Engineer: How does a small helical binder grip a surface where greasy aromatic rings sit among polar and charged groups? It has to cover the rings without leaving the polar groups short of partners. The target is a competence protein from Sporosarcina, possibly just one domain of it.

Target sequence: MHCESYLLDSQALALMAHKDDHGSRSKIVTLHGTYVSKKSPVQLLNLACVRSRSTKLRQKQTACEILKFKQKPPFILSEGVGVFPTSSSKHDTCCWIFNHFFTTKEIDKKTTELTFPTDIKVVVAASLHIIHQQNGRLHTLLSHSYQTQKELYFEQFLFNNERLNR

The starting minibinder has 64 residues, forming two helices joined by a loop: SLKKLFEEVARNFDKIPSFLLKVSKNPSKSEKEAEKYQREYEKLERDQKRYAERFEREAKKLKQ

Backbone model:
């Protein structure tokens, strides 16, 4: 049985709490289907964050910042993959939305339908305003993440190749 | 030269932040526009990876 945290990649759309007769605690909506896991959403996100950092970057950055930011901040799971929560992670209606370009439709004052590319729909317990605000914050965070990567390449170039600059 | 290659890599890295900031100010209004933004983002990310890999290969050769 594979660890379902591997499903939290660029193809993931949404992650939410889920209960069924088999002990599931999460549902993962992806471009390729819907999956369930016995791990909670926060457990899956934490595992994805730790695995990404341990295999690739050797950065000292705090691996599982999810546990430190329970007040709805967006965050980066791995390079080019980010999420935002629709509410506090303490609520069982909290949904984690991945960085895709979706449209929104207000269902009522506290409920929004997201339509992802490929016409996949997810209904979340958050107002249209909250979804728009959180998605914008995530895009800004991703933008800063790419700018940081550029700065690391620039430092690498200067440090390792200055005498070979021709 | 390696400097010219780095300058190309740096210019390509600037495209993604610019795109993301533009989209955050002008959210998609239709499913077709959302699909267009998604495809553009994926292309920019692929281009960034290719340029970064090229730079790293050339930099590695000079260390050896």

Analyst: The structures and every effect on binding here are computed, not measured. Each design is compared with the template, the best design so far.

Engineer: What do Q38V, E56D and L62S do in the binder's second helix?

Analyst: They are predicted to diminish binding sharply. In the template, Gln38 rests against target Phe101, Glu56 hydrogen-bonds to target Tyr153, and Leu62 grazes target Leu164. Shorter side chains may fall short of these partners, but the design has no reliable pose, and no single mutation can be blamed.

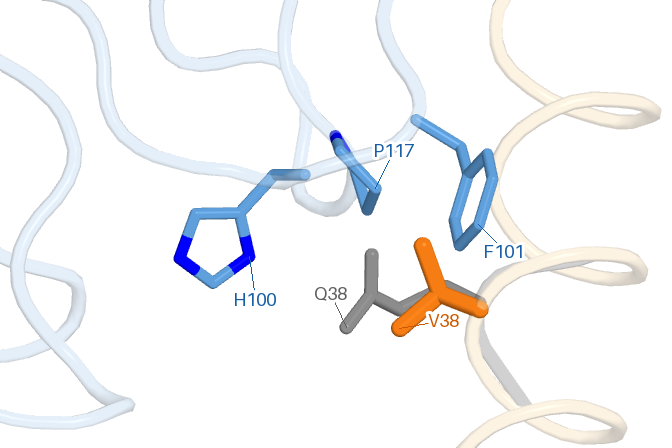
Q38V overlaid on the template's pose near target His100, Phe101 and Pro117, with the old side chain gray, the new one orange and target residues blue. These views use one predicted model apiece and draw its polar contacts as dashes; a bond that most other predictions lack is treated as absent in the text.

Engineer: And Y37V alone, in the same helix?

Analyst: The predicted effect is strongly negative. Tyr37 lies against target Phe101, and with valine no dependable complex emerges. A small branched side chain probably cannot replace the ring's broad surface, and it also suits a helix less well.

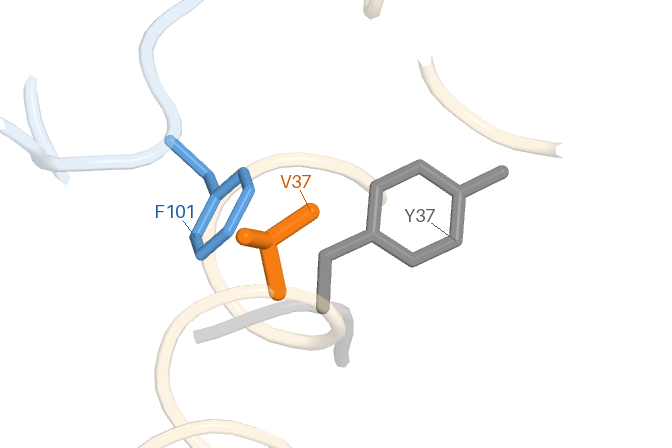
Y37V overlaid on the template's pose beside target Phe101.

Engineer: What about P27M and S30A, around the binder's loop?

Analyst: This design underperforms badly in silico. Pro27 sits against target His132, while Ser30 only brushes target Thr103. The mutations might reshape the turn, but the binder's placement becomes too uncertain to tell.

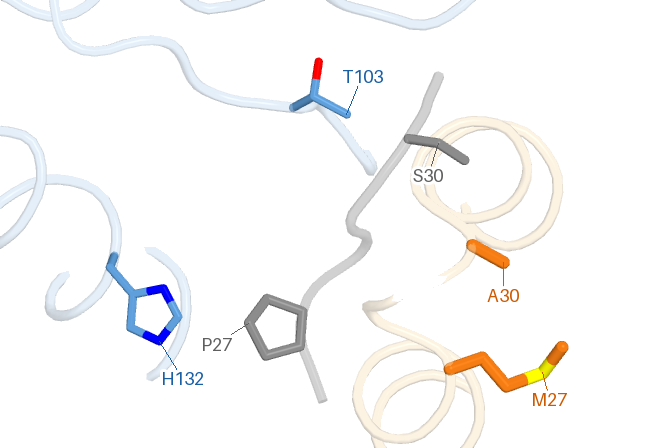
P27M and S30A overlaid on the template's pose near target Thr103 and His132.

Engineer: How does A34M fare, early in the second helix?

Analyst: It is predicted to diminish binding. Ala34 touches target Phe101, and methionine extends to Phe102, Thr103, Phe116 and Pro117 as well. The wider contact does not explain the result, though a long side chain may crowd this spot. The starting design remains the template.

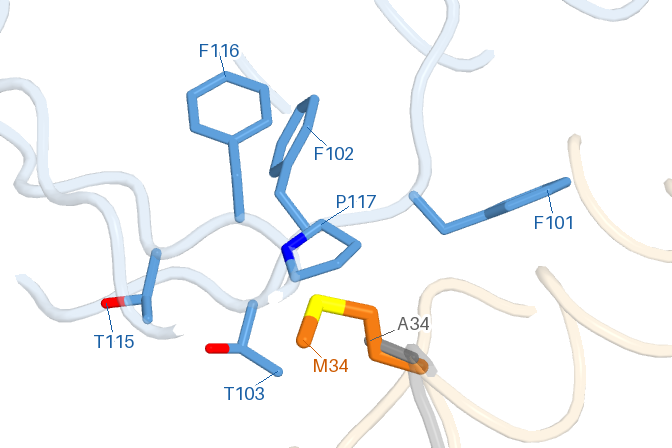
A34M beside target Phe101, Phe102, Thr103, Phe116 and Pro117.

Engineer: And A52V, farther along that helix?

Analyst: It outperforms the template in silico and replaces it. Ala52 hardly reaches target Tyr153, whereas valine settles against the ring, plausibly burying more nonpolar surface. Binder Ala10 also meets target Phe154, although binder Glu56 stops packing against Tyr153.

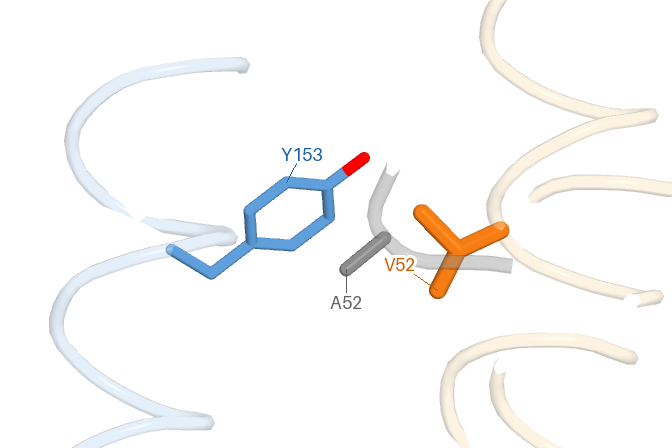
A52V beside target Tyr153.

Engineer: What comes of I16T in the first helix, with P27F and S28T in the loop?

Analyst: The predicted effect is negative, so they are dropped. Thr16 keeps isoleucine's contact with target Tyr146, but offers a smaller, more polar surface. Phe27 meets target His132, which proline does not hold steadily in this template, and Thr28 presses on target Phe102, which serine only skims. The weaker nonpolar character at position 16 could be the cost, but it is not isolated.

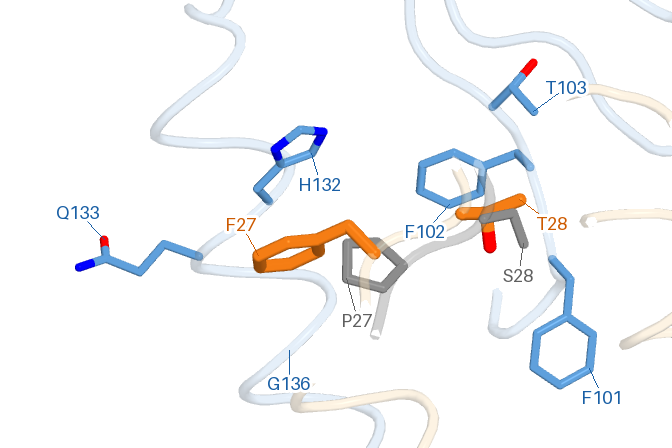
S28T and P27F near target Phe101, Phe102, Thr103 and His132.

Engineer: What does V23T do, late in the first helix?

Analyst: It is predicted to boost binding and joins the template. Threonine has nearly valine's shape and keeps the contact with target Phe101, while its hydroxyl adds a hydrogen bond to target His139. That dual character likely suits a spot between a greasy ring and a polar one. Binder Gln38 also gains a hydrogen bond to Phe101's backbone.

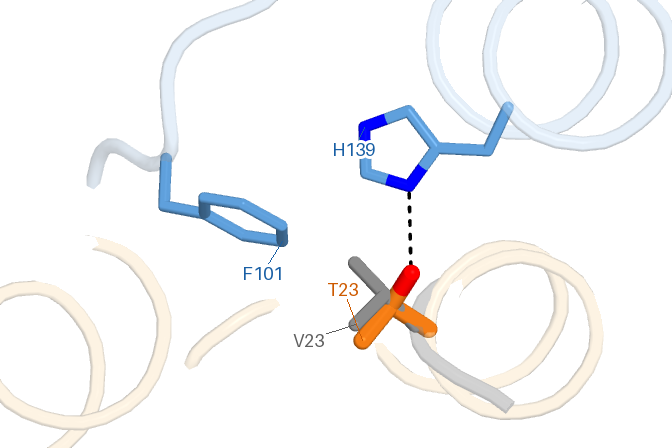
V23T with target Phe101 and His139.

Engineer: How about P17A in the first helix, with V52I and K63L in the second?

Analyst: The predicted effect is positive, and all three carry forward. Ala17 keeps proline's backbone hydrogen bond to target Ser143 and its contact with Gln147, while its packing shifts from Tyr146 to Ser143. Ile52 stays on target Tyr153. Leu63 gives up lysine's contact with target Leu164 and just grazes Asn160. Binder Phe13 now also reaches target Tyr146 and Gln149. Removing proline may relax the helix, but the credit belongs to the set.

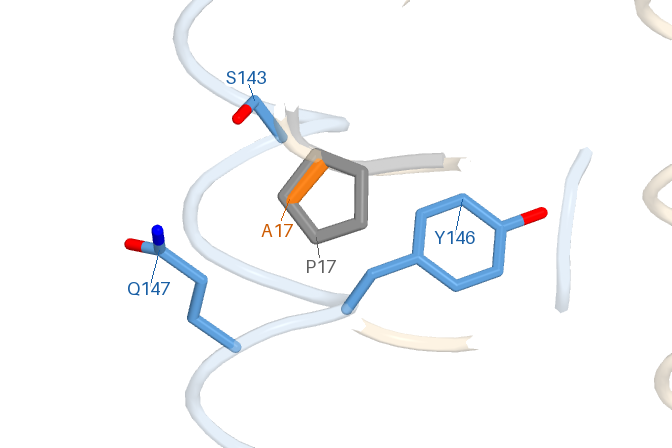
P17A beside target Ser143, Tyr146 and Gln147.

Engineer: What of L20I in the first helix and P27K in the loop?

Analyst: Predicted binding is about the same, so the template stands. Ile20 keeps leucine's contacts with target His139, Leu142 and Ser143 but loses Tyr146. Lys27 rests on target His132 as proline does, so proline appears replaceable here.

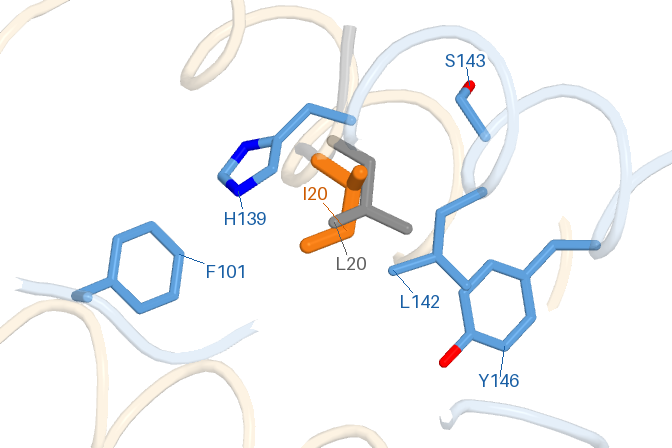
L20I among target His139, Leu142, Ser143 and Tyr146.

Engineer: And F13P with L21F, both in the first helix?

Analyst: The pair underperforms severely in silico. Phe13 nestles among target Tyr146, Gln149, Lys150 and Tyr153, and Leu21 touches target Ser143. Proline removes a large side chain and can kink a helix, while phenylalanine might crowd the serine. With no trustworthy pose, both explanations remain guesses.

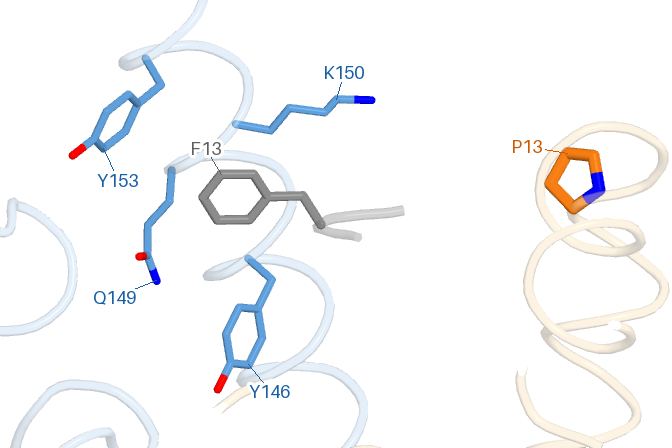
F13P overlaid on the template's pose among target Tyr146, Gln149, Lys150 and Tyr153.

Engineer: What happens with K3Y and I16M in that helix?

Analyst: The predicted effect is neutral, and neither is kept. Tyr3 reaches target Phe157, where lysine has no stable contact, and Met16 takes over isoleucine's place on target Tyr146. Binder Glu45 loses its hydrogen bond to Tyr146, so gains and losses may cancel.

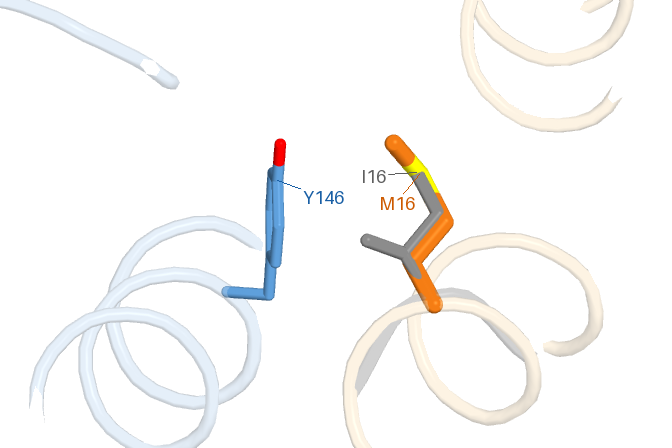
I16M beside target Tyr146.

Engineer: And E31L with I52F, in the second helix?

Analyst: They match the template in silico without displacing it. Leu31 removes a negative charge near target Asp119 and leans on Thr115. Phe52 covers target Tyr153 as isoleucine does, but binder Glu56 loses its hydrogen bond to that tyrosine. That loss may offset any relief from charge repulsion.

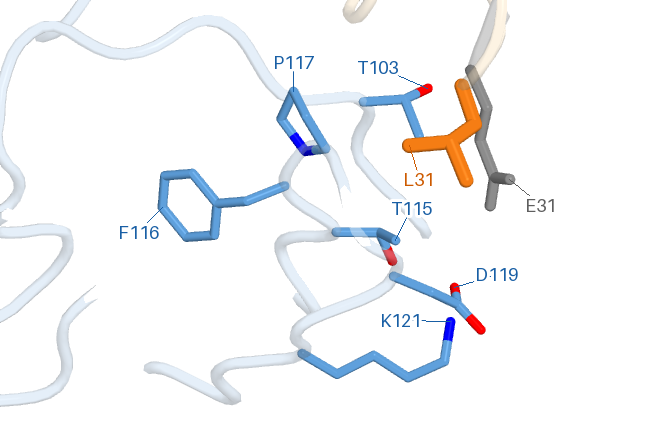
E31L near target Thr115, Asp119 and Lys121.

Engineer: What about A10S and L20Q in the first helix, plus E35Y in the second?

Analyst: Little change in binding is predicted, so the template stays. Ser10 keeps alanine's contact with target Lys150. Gln20 hydrogen-bonds to target His139 while retaining leucine's packing on Leu142, Ser143 and Tyr146, suggesting room for a polar tip. Tyr35 makes less contact with target Pro117 than glutamate does.

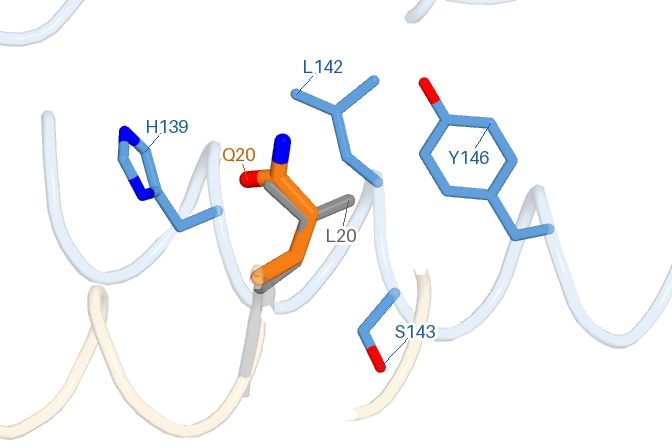
L20Q among target His139, Leu142, Ser143 and Tyr146.

Engineer: What does F13A do alone?

Analyst: It is predicted to diminish binding drastically, leaving no credible pose. Alanine favors helices, so the likelier cause is lost packing: a methyl group cannot fill the space among target Tyr146, Gln149, Lys150 and Tyr153.

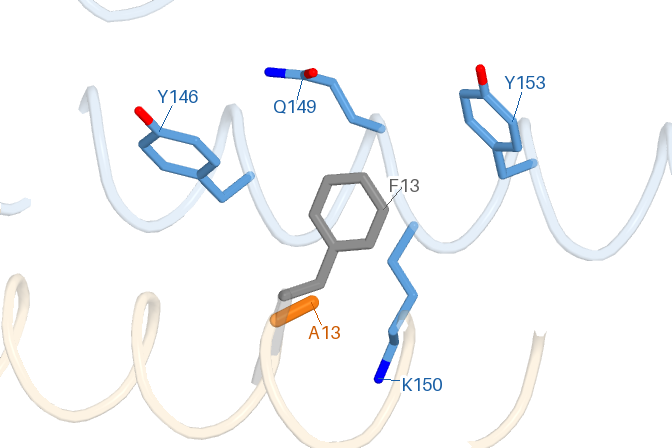
F13A overlaid on the template's pose among target Tyr146, Gln149, Lys150 and Tyr153.

Engineer: And E35R with E45Q, in the second helix?

Analyst: This design outperforms in silico and becomes the template. Arg35 still lies on target Pro117, and Gln45 still hydrogen-bonds to target Tyr146. Elsewhere, binder Tyr41 bonds to the backbone of target Gly80, while binder Leu2 and Lys3 reach target Asn160 and Phe157, respectively. Shedding negative charge may help, since target Glu79 and Asp119 belong to the site, but the mutations' effects cannot be separated.

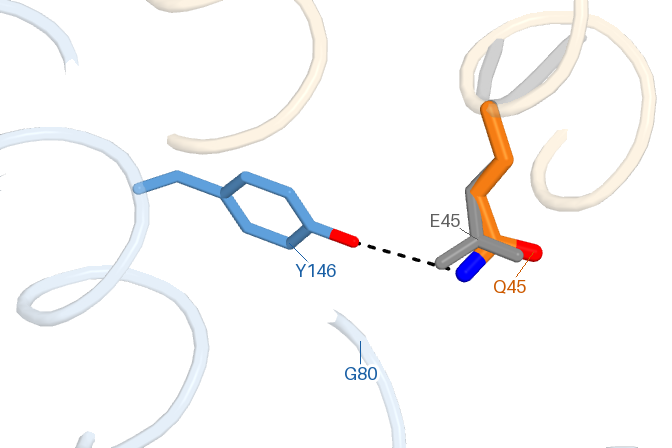
E45Q with target Gly80 and Tyr146.

Engineer: What does R35A do from there?

Analyst: The predicted effect is negligible, and the template keeps arginine. Alanine scarcely reaches target Pro117, so neither that packing nor the positive charge seems essential. The preceding gain may instead come from Gln45 or from removing Glu35.

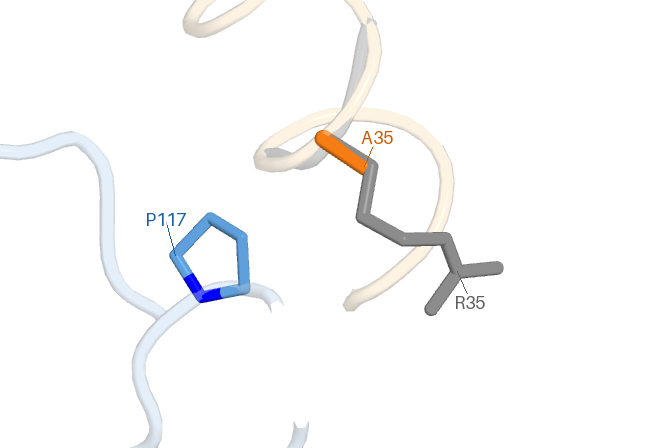
R35A beside target Pro117.

Engineer: How do L2T and F13V fare in the first helix?

Analyst: They perform on a par with the template in silico and are not adopted. Thr2 loses leucine's contact with target Asn160 and only brushes Phe157. Val13 keeps target Tyr146 and Lys150, trading Gln149 and Tyr153 for Gln147. Valine seems to supply enough nonpolar bulk where alanine does not, so a ring appears optional.

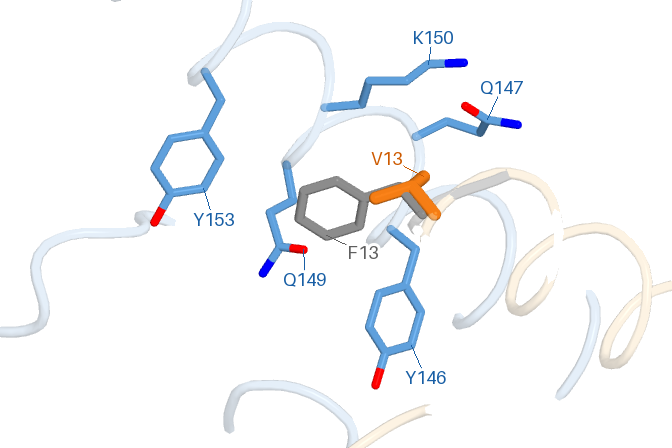
F13V among target Tyr146, Gln147, Gln149, Lys150 and Tyr153.

Engineer: Which design is best overall?

Analyst: The one carrying P17A, V23T, E35R, E45Q, A52I and K63L. It far outperforms the start in silico, with a confidently predicted interface.

Its sequence is: SLKKLFEEVARNFDKIASFLLKTSKNPSKSEKEARKYQREYEKLQRDQKRYIERFEREAKKLLQ

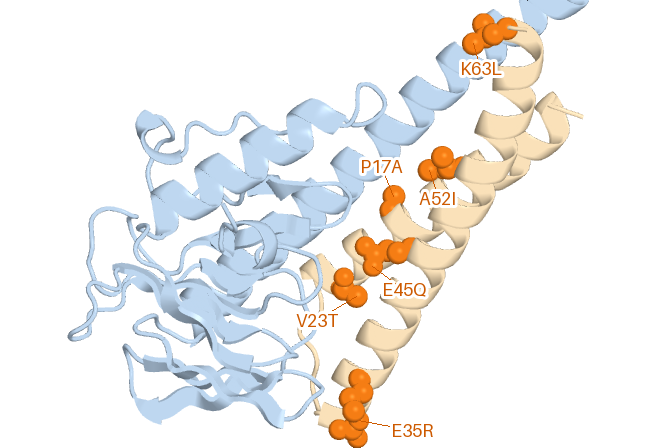
The whole final complex, with the target pale blue, the binder pale orange and side chains that differ from the start as orange spheres.

Engineer: So what does this target want from a binder?

Analyst: The predictions favor covering two regions. On the target's helix, Tyr146, Lys150 and Tyr153 call for nonpolar bulk at binder position 13, such as phenylalanine or valine, and something larger than alanine at 52. Binder Phe6 and Phe55 extend that cover to target Phe157. At the target's Phe101 loop, they favor binder Tyr37, a small residue at 34, and threonine at 23 to reach target His139 too.

Polar partners complete the modelled interface: binder Asp14 pairs with target Lys150, Gln45 with Tyr146, and Glu56 with Tyr153, though their separate contributions are unknown. Binder positions 20 and 35 look tolerant. The predictions argue against alanine or proline at 13, valine at 37 and methionine at 34, and against assuming that more contact means a better design.